The starting design was a nanobody of 117 residues, modelled against a DUF4304 domain-containing protein from Pseudomonadota.

Target sequence: MTDEEIDRLLTLPKTVLNPRARGKIERGARKINYDLSSDAGRFSLYIRQNVRISFNFSCGLLYFGQAGAEKITLARYNGSDHPHANAIEESGRTIHGCHIHKATARYIAAGMKPESYAELTSRYTDLRGAIVALVDDCRITGLPSSLTETDTSHAQAQLELFDDSDN

Starting binder sequence: QVQLVESGGGLVQPGGSLRLSCAASRSISSSYDVGWYRQAPGKERESVASHEVLFGPLYADSVKGRFTISRDNAKNTVYLQMNSLKPEDTAVYYCTTVLVSTGERSWGQGTQVTVSS

Co-folded model of the target and the binder:
Amino acid sequence: MTDEEIDRLLTLPKTVLNPRARGKIERGARKINYDLSSDAGRFSLYIRQNVRISFNFSCGLLYFGQAGAEKITLARYNGSDHPHANAIEESGRTIHGCHIHKATARYIAAGMKPESYAELTSRYTDLRGAIVALVDDCRITGLPSSLTETDTSHAQAQLELFDDSDN
Amino acid sequence: QVQLVESGGGLVQPGGSLRLSCAASRSISSSYDVGWYRQAPGKERESVASHEVLFGPLYADSVKGRFTISRDNAKNTVYLQMNSLKPEDTAVYYCTTVLVSTGERSWGQGTQVTVSS
């Protein structure tokens, strides 16, 4: 898989098949998965957050290929709980804070996890912000509006807050 | 602060059903995680069910398949449908909300559920 193929798959329009998916708690983490369809086959969006450590979260995009025979993580949007170091680029330099992993041909060729490469980001500070960033970057439609309302939630709270909304 | 008022508690026989309601003083739309906790005498308060903005409905293992949480945003009301009730479900049930943007939590006063013959 080439970097050009990865970039195409990342930006290909994707539509949610199961917008009423249910979450679960498993091994101390909240989890939910959305199945996605596209012209290039099936994807999955996974969302995870530790029940006790709010900044320990991740959401990511999985690709299964046209026939469902592949399973590759193309992108992963992480919280700030764990520092990360890129094994190939600037070996030994540690990234602290929220960071985005992306699959690359060079890490695949090195026999490492495809999405091992990460870059520090300031585009989000919480899980909802990470979901908004991923959805925008990866052109996902059909998710429940509640997942992407970080700014709407604040604006909604402003419209509802005043003395009627503050007790 | 969201004010929360629970209703629907009472005495019921094993195997019976109850529906708890929780009226909120303001909109509990996509801005709030909502949930039910319970506390039996001599025990710690425990989560029973939640309806979270990001994760949808979540249940304690002890109530899965028997309890259903829902919310009606038009009525600003949270429900807990409790079926196949057992004596060990006896507790004070508390409604709670969390404003997702701040983590601010509000609690209701609680409603007693007693399951006994």

Nothing was measured in a laboratory: every structure and every effect described here was computed. Residues are numbered sequentially along each chain, without an antibody numbering scheme.

The binder sat on the target mainly through its CDR2 loop. Its Phe55 lay among the target's Arg30, Lys31, Ile32, Ile47, Arg48, Gln49 and Leu127, and made a backbone-to-backbone hydrogen bond with Gly23. Its Leu54 rested against the target's Leu127, Arg128, Ile131 and Leu147, while its Leu58 covered Gly23, Lys24, Ile25 and Arg30. Binder Glu52 formed a salt bridge with target Arg30, Val53 met target Ser146, and Pro57 met target Arg22. From CDR1, Ser30 hydrogen-bonded to the target's Glu149 and, through its backbone, to Arg128.

Each candidate was built on the best design so far, called the template, and compared with it.

## Candidate 1: position 29

Introducing p.Ser29Asn into the binder kept its predicted affinity about the same. This CDR1 serine had only grazed target Glu160, and the asparagine found no lasting partner, although the pose shifted. With so little contact to lose, one small polar residue apparently served as well as another. The starting design remained the template.

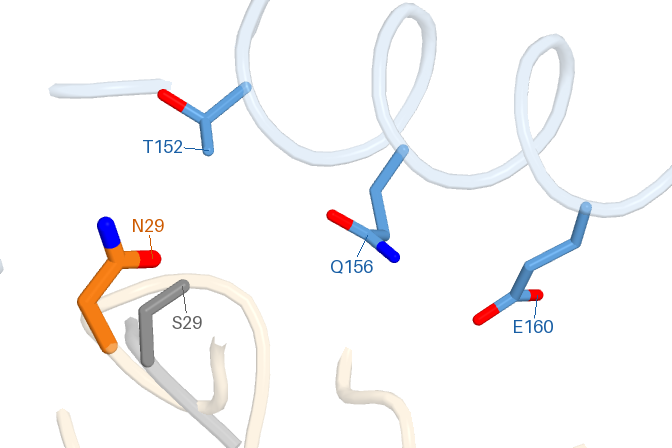
The p.Ser29Asn site near target Thr152, Gln156 and Glu160, with the old side chain gray, the new one orange and target residues blue. Throughout, dashed lines are the polar contacts of just the one model drawn; some don't hold up in repeat predictions, and the text doesn't count them.

## Candidate 2: position 54

The p.Leu54Pro variant's predicted affinity was far lower than the template's. The CDR2 leucine had filled a largely hydrophobic patch formed by target Leu127, Arg128, Ile131 and Leu147, and with proline no reliable complex emerged. Proline reaches less far and constrains the backbone, so lost packing or a distorted loop could have been responsible. Leu54 was retained.

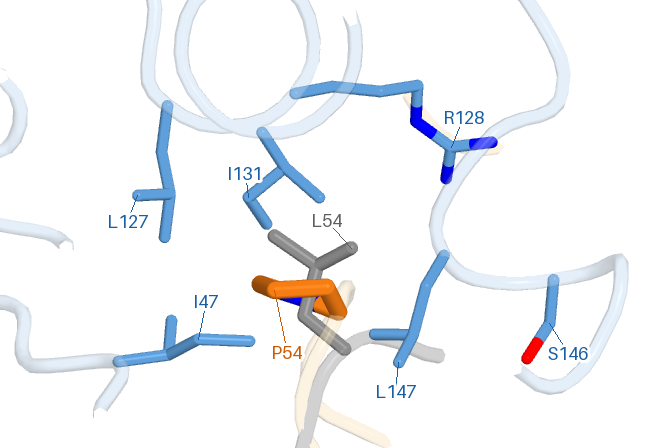
The p.Leu54Pro site with target Leu127, Arg128, Ile131 and Leu147.

## Candidate 3: positions 26, 31 and 52

Together, p.Arg26Pro, p.Ser31Tyr and p.Glu52Leu severely compromised predicted affinity. In CDR1, Arg26 had only brushed the target's C-terminal tail and Ser31 had brushed target Ser153, whereas Glu52 in CDR2 had held the salt bridge to target Arg30. The variant could not be placed with confidence. Leucine cannot pair with a positive charge, which made that substitution a plausible cause, but the proline or the bulky tyrosine might also have disturbed CDR1. None was kept.

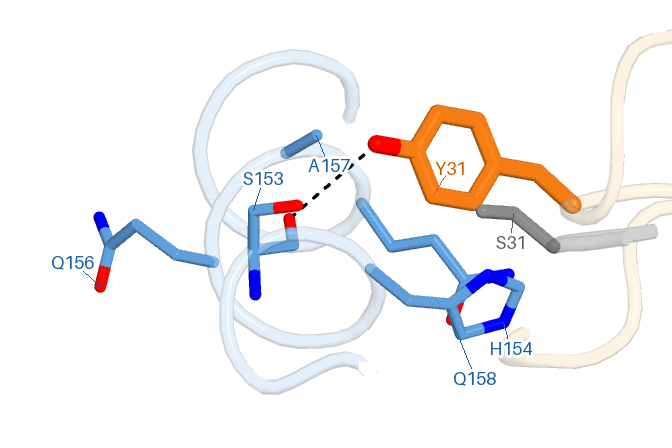
The p.Ser31Tyr site with target Ser153, His154 and Gln156.

## Candidate 4: positions 26, 30 and 57

Here p.Arg26Gln, p.Ser30Tyr and p.Pro57Trp were examined, and predicted binding was essentially unaffected. In a shifted pose, Gln26 had no steady partner. Tyr30 kept the backbone hydrogen bond to target Arg128, lay against Ser145, Ser146, Glu149 and Ala157, and hydrogen-bonded to Glu160 instead of Glu149. Trp57 met target Arg20 and Asp164, where proline had met Arg22.

Binder Tyr59 and Phe67 also reached the target's tail, but Leu58 lost touch with target Ile25 and Arg30. The gains and losses may have cancelled, a reminder that new contacts need not improve a design. The template stood.

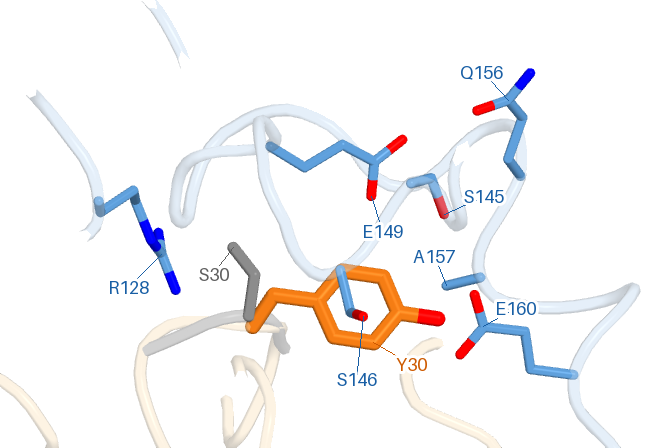
The p.Ser30Tyr site with target Arg128, Ser146, Glu149 and Glu160, the old binder laid onto the new pose.

## Candidate 5: position 58

Carrying p.Leu58Val, the binder was predicted to bind far worse than the template. The CDR2 leucine had spanned target Gly23, Lys24, Ile25 and Arg30, and the valine variant had no dependable pose. Valine is also hydrophobic, but it is shorter and branches next to the backbone. The site therefore seemed to require a particular reach and shape, and Leu58 stayed.

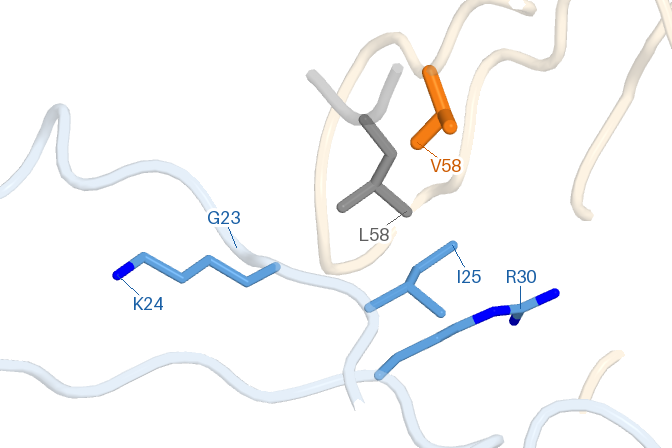
The p.Leu58Val site with target Gly23, Lys24, Ile25 and Arg30.

## Candidate 6: positions 29 and 58

The complex bearing p.Ser29His and p.Leu58Thr was predicted to be much looser than the template's. Its geometry was too uncertain to read contacts from. Ser29 had contributed only a glancing touch, while Leu58 had covered the surface around target Ile25. Threonine has roughly valine's shape with a polar hydroxyl, so position 58 was the likelier cause, though the histidine was not tested separately. Both were dropped.

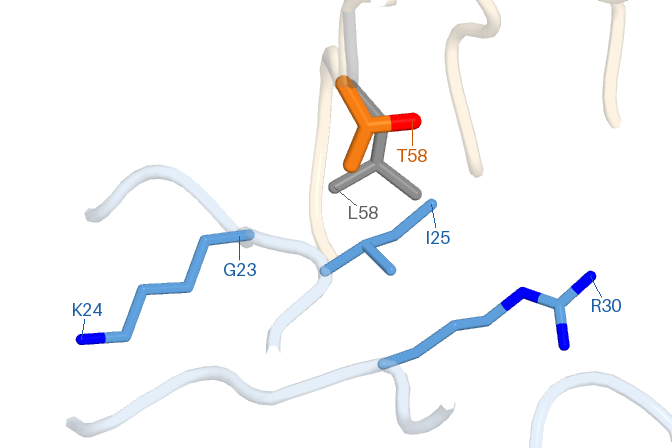
The p.Leu58Thr site with target Gly23, Lys24, Ile25 and Arg30, the variant laid onto the template's pose.

## Candidate 7: positions 54 and 57

Introducing p.Leu54Trp and p.Pro57Glu sharply lowered predicted affinity. Leu54 had fitted against target Leu127 and its neighbours, and Pro57 against target Arg22, but no credible pose remained. Tryptophan may have been too large for the patch, and glutamate may have changed the loop's behaviour. Their effects could not be separated, and neither was adopted.

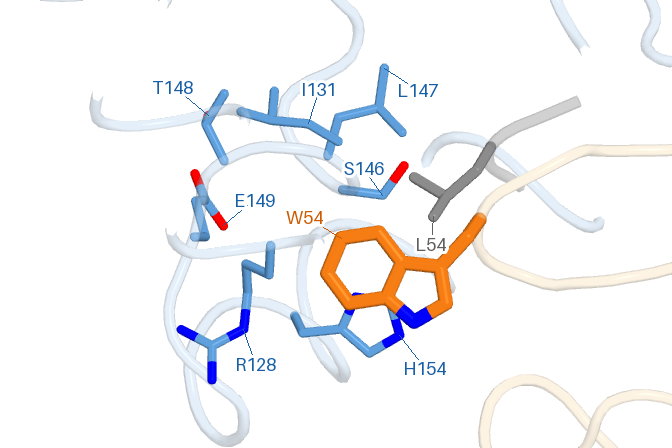
The p.Leu54Trp site with target Arg128, Ile131, Ser146 and Leu147.

## Candidate 8: positions 29, 31 and 105

With p.Ser29Asn, p.Ser31Asn and p.Arg105Ile, computed affinity was about the same as the template's. The pose shifted, and Asn29 again lacked a stable partner. Position 31 exchanged a faint contact with target Ser153 for faint ones with Arg128 and Thr150. Position 105, in CDR3, made no sustained contact as either residue. All three sites were peripheral in this pose, which probably explained the tolerance. The template was unchanged.

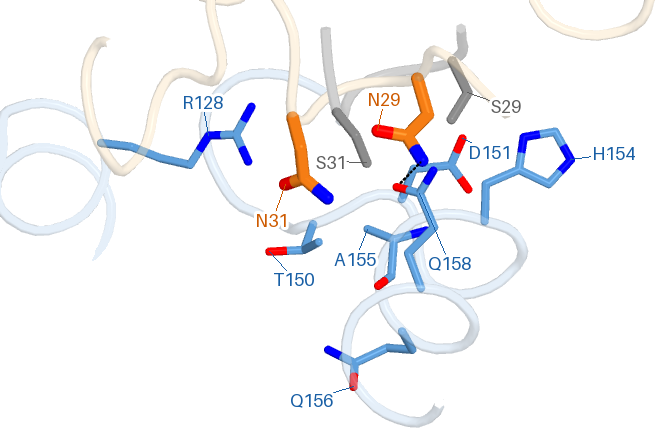
The p.Ser29Asn and p.Ser31Asn sites with target Arg128, Thr150, Asp151 and Gln156.

## Candidate 9: positions 30 and 55

The pair p.Ser30Tyr and p.Phe55Asp badly compromised predicted affinity. Binder Ser30 had bonded to target Arg128 and Glu149, and Phe55 had nestled among Ile32, Ile47, Leu127 and their neighbours. The variant yielded no trustworthy complex. Because Tyr30 had been accommodated in candidate 4, suspicion fell on the aspartate. The pair was discarded.

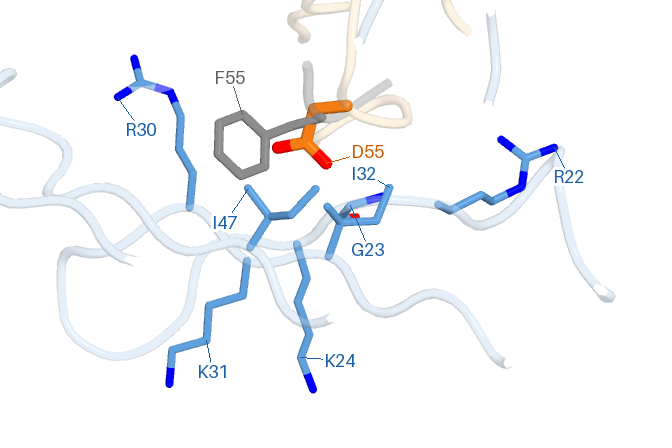
The p.Phe55Asp site with target Gly23, Arg30, Ile32 and Ile47, the variant laid onto the template's pose.

## Candidate 10: position 55

Here p.Phe55Asp was examined alone, and predicted binding was greatly diminished. Again no pose was convincing, so this substitution sufficed to account for the preceding result. Although target Arg30, Lys31 and Arg48 border the site, a negative charge was no replacement for the ring. The pocket probably needed nonpolar bulk against Ile32, Ile47 and Leu127, and burying a carboxylate there would cost it its surrounding water. Phe55 was kept.

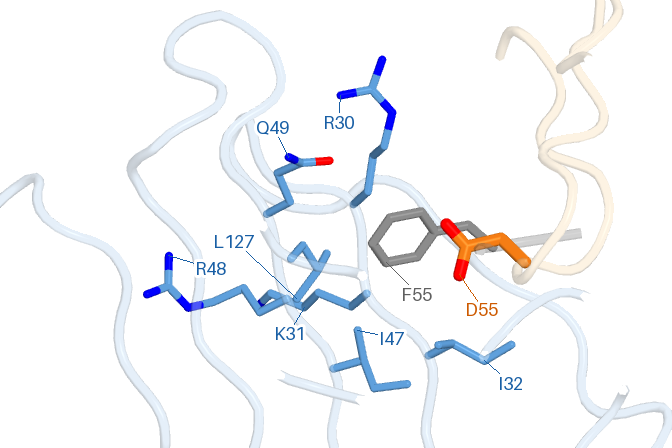
The p.Phe55Asp site with target Ile32, Ile47, Arg48 and Leu127, the variant laid onto the template's pose.

## Candidate 11: position 98

Carrying p.Val98Arg, the binder was predicted to bind better than the template. This CDR3 valine had made no steady contact, whereas the long arginine hydrogen-bonded to target Gln49 in a shifted pose. Both Arg98 and binder Arg105 now lay close to target Arg30, where like charges would ordinarily repel. The new bond or the altered seating presumably outweighed that cost. This candidate became the template.

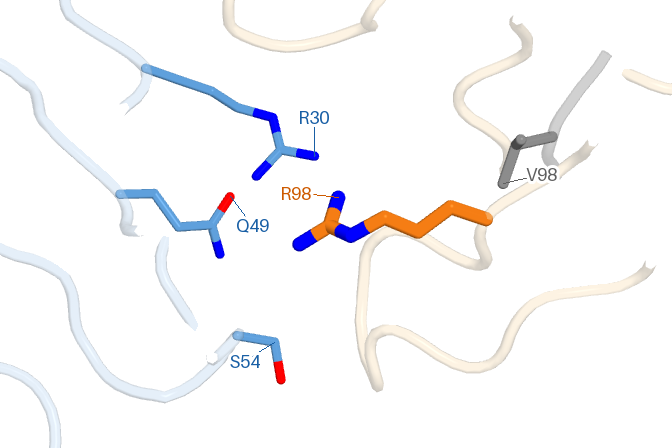
The p.Val98Arg site with target Arg30, Gln49 and Ser54.

## Candidate 12: positions 27, 54 and 58

The complex bearing p.Ser27Val, p.Leu54Gln and p.Leu58Ile was predicted to be far looser than the new template's. Ser27 in CDR1 had merely skimmed target Gln156, but both leucines had been well seated, and the variant had no reliable placement. Glutamine brought a polar amide to the patch around target Leu127, while isoleucine, like valine and threonine, branches next to the backbone. Either could have spoiled the fit, and all three substitutions were rejected.

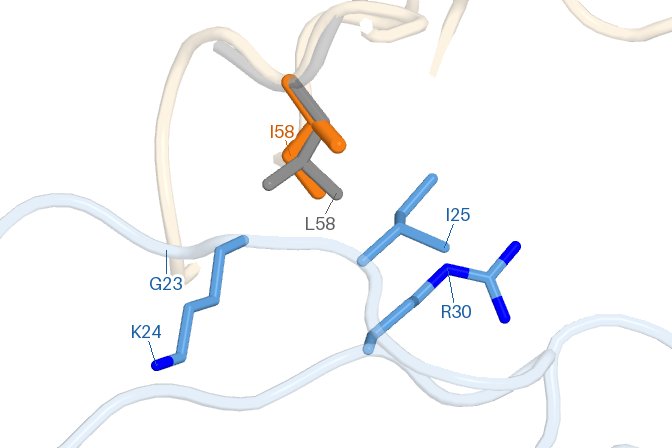
The p.Leu58Ile site with target Gly23, Lys24, Ile25 and Arg30, the variant laid onto the template's pose.

## Candidate 13: positions 26, 27 and 58

Introducing p.Arg26Ser, p.Ser27Glu and p.Leu58Glu lowered predicted affinity steeply. The two CDR1 residues had made little or no contact, and the variant's pose was unresolved. Glutamate at 58 might seem suited to target Lys24 and Arg30, but it gave up leucine's nonpolar packing against Gly23 and Ile25. That was the most plausible explanation, although it was not isolated. The template was retained.

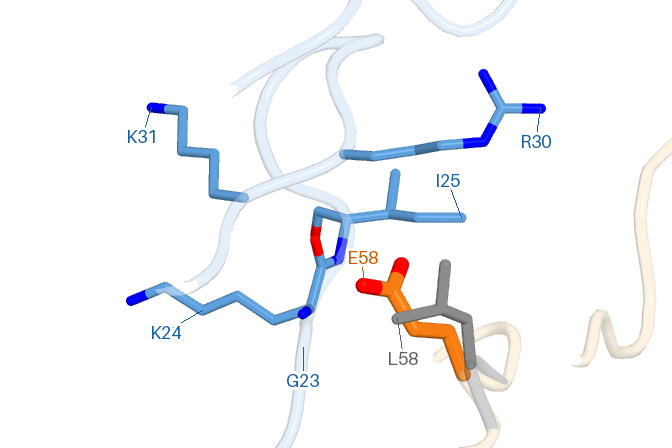
The p.Leu58Glu site with target Lys24, Ile25 and Arg30, the variant laid onto the template's pose.

## Candidate 14: positions 29 and 30

The variant with p.Ser29Asn and p.Ser30Asn had higher predicted affinity than the template. Ser29 had grazed target Gln156, whereas Asn29 settled against Asp151. Asn30 preserved the backbone hydrogen bond to target Arg128, added one to Asp151, and lay against Thr150 and Asp151. The pose shifted, and binder Leu58 lost its contact with target Arg30.

Asparagine's compact polar amide plausibly suited this polar target loop. Asn29 alone had been neutral on the starting design, but Asn30 was never tried alone, so the gain belonged to the pair. Both entered the template.

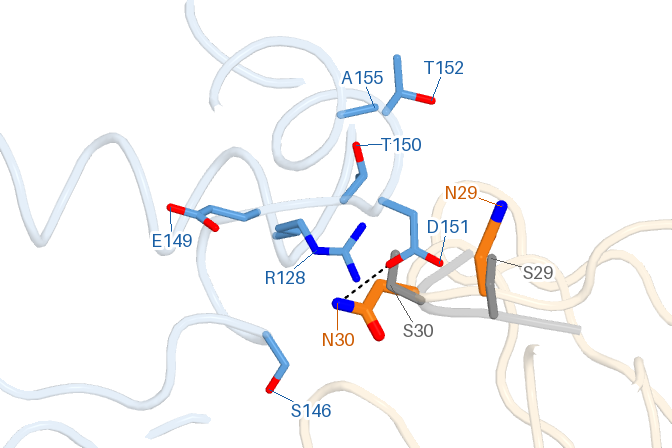
The p.Ser29Asn and p.Ser30Asn sites with target Arg128, Glu149, Thr150 and Asp151.

## Candidate 15: positions 27, 28 and 31

Together, p.Ser27Thr, p.Ile28Phe and p.Ser31Asn boosted predicted affinity. Positions 27 and 28 in CDR1 had no persistent target contact before or after. Ser31 had only brushed target Thr150, but Asn31 hydrogen-bonded to Arg128 and to the backbone of Asp151, against which it also rested.

An amide can both donate and accept hydrogen bonds, which suited these partners. Asn31 had scarcely engaged in candidate 8, so the intervening changes may have positioned it, and Thr27 or Phe28 may have helped shape the loop. All three were carried forward.

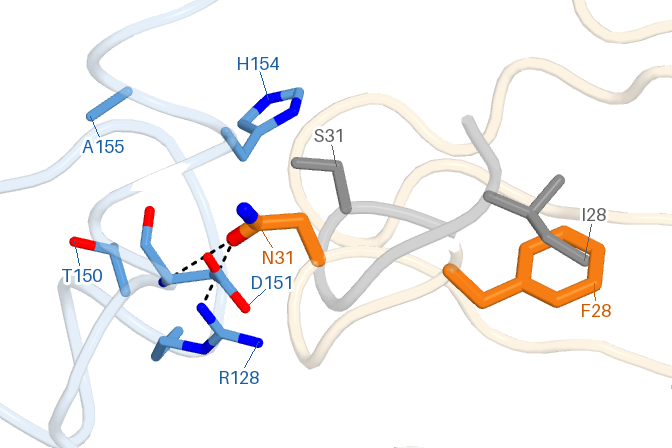
The p.Ser31Asn and p.Ile28Phe sites with target Arg128, Thr150 and Asp151.

## Candidate 16: positions 54 and 100

Here p.Leu54Ala and p.Val100Lys were examined, and predicted binding was strongly diminished. Leu54 had been lying against target Leu127, Arg128 and Leu147, while Val100 in CDR3 had lightly touched Arg128. No secure pose survived. Alanine would leave the hydrophobic patch underfilled, and lysine could bring a like charge near Arg128, so either might have contributed. Neither was kept.

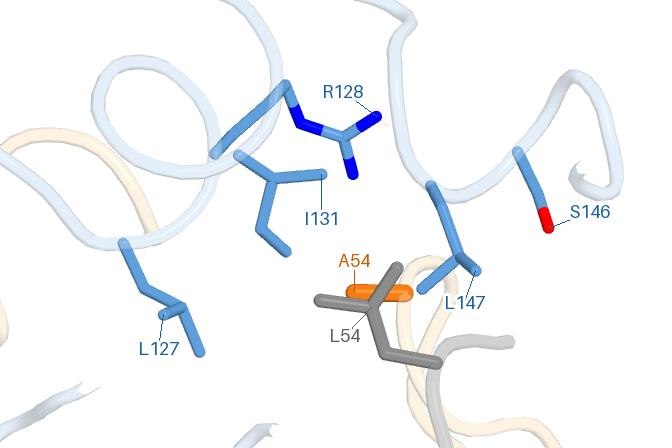
The p.Leu54Ala site with target Leu127, Arg128, Ile131 and Leu147.

## The final design and what the target favored

Candidate 15 was the best design overall, with a confidently modelled interface and far better predicted binding than the start. It carried p.Ser27Thr, p.Ile28Phe, p.Ser29Asn, p.Ser30Asn, p.Ser31Asn and p.Val98Arg.

Final binder sequence: QVQLVESGGGLVQPGGSLRLSCAASRTFNNNYDVGWYRQAPGKERESVASHEVLFGPLYADSVKGRFTISRDNAKNTVYLQMNSLKPEDTAVYYCTTRLVSTGERSWGQGTQVTVSS

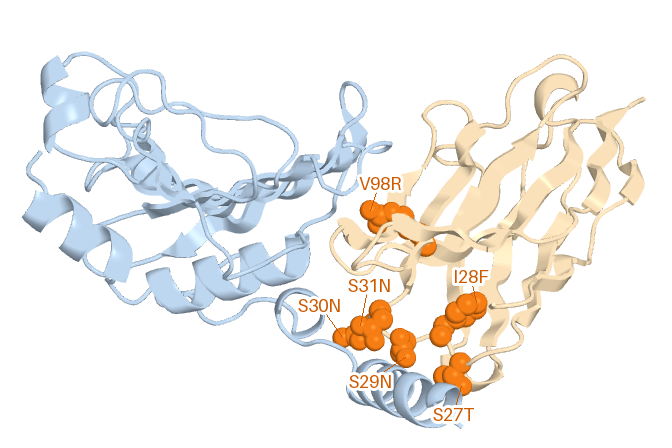
The whole final complex, with the target pale blue, the binder pale orange and side chains that differ from the start as orange spheres.

The predictions favored an intact CDR2 core: aromatic Phe55 in the pocket of target Ile32, Ile47 and Leu127, Leu54 against Leu127 and Leu147, and Leu58 over Gly23, Lys24 and Ile25. They also supported keeping Glu52 paired with target Arg30, though it was only replaced in combination.

Around that core, they favored polar side chains able to reach hydrogen-bond partners. Binder asparagines at 29 to 31 engaged target Arg128 and the loop from Glu149 to Asp151, and Arg98 reached target Gln49 despite the nearby positive charge.

The predictions argued against proline at 54, aspartate at 55 and even the conservative valine at 58. Every other candidate that replaced one of these three residues also fared far worse, so they were best left alone while the polar rim was varied.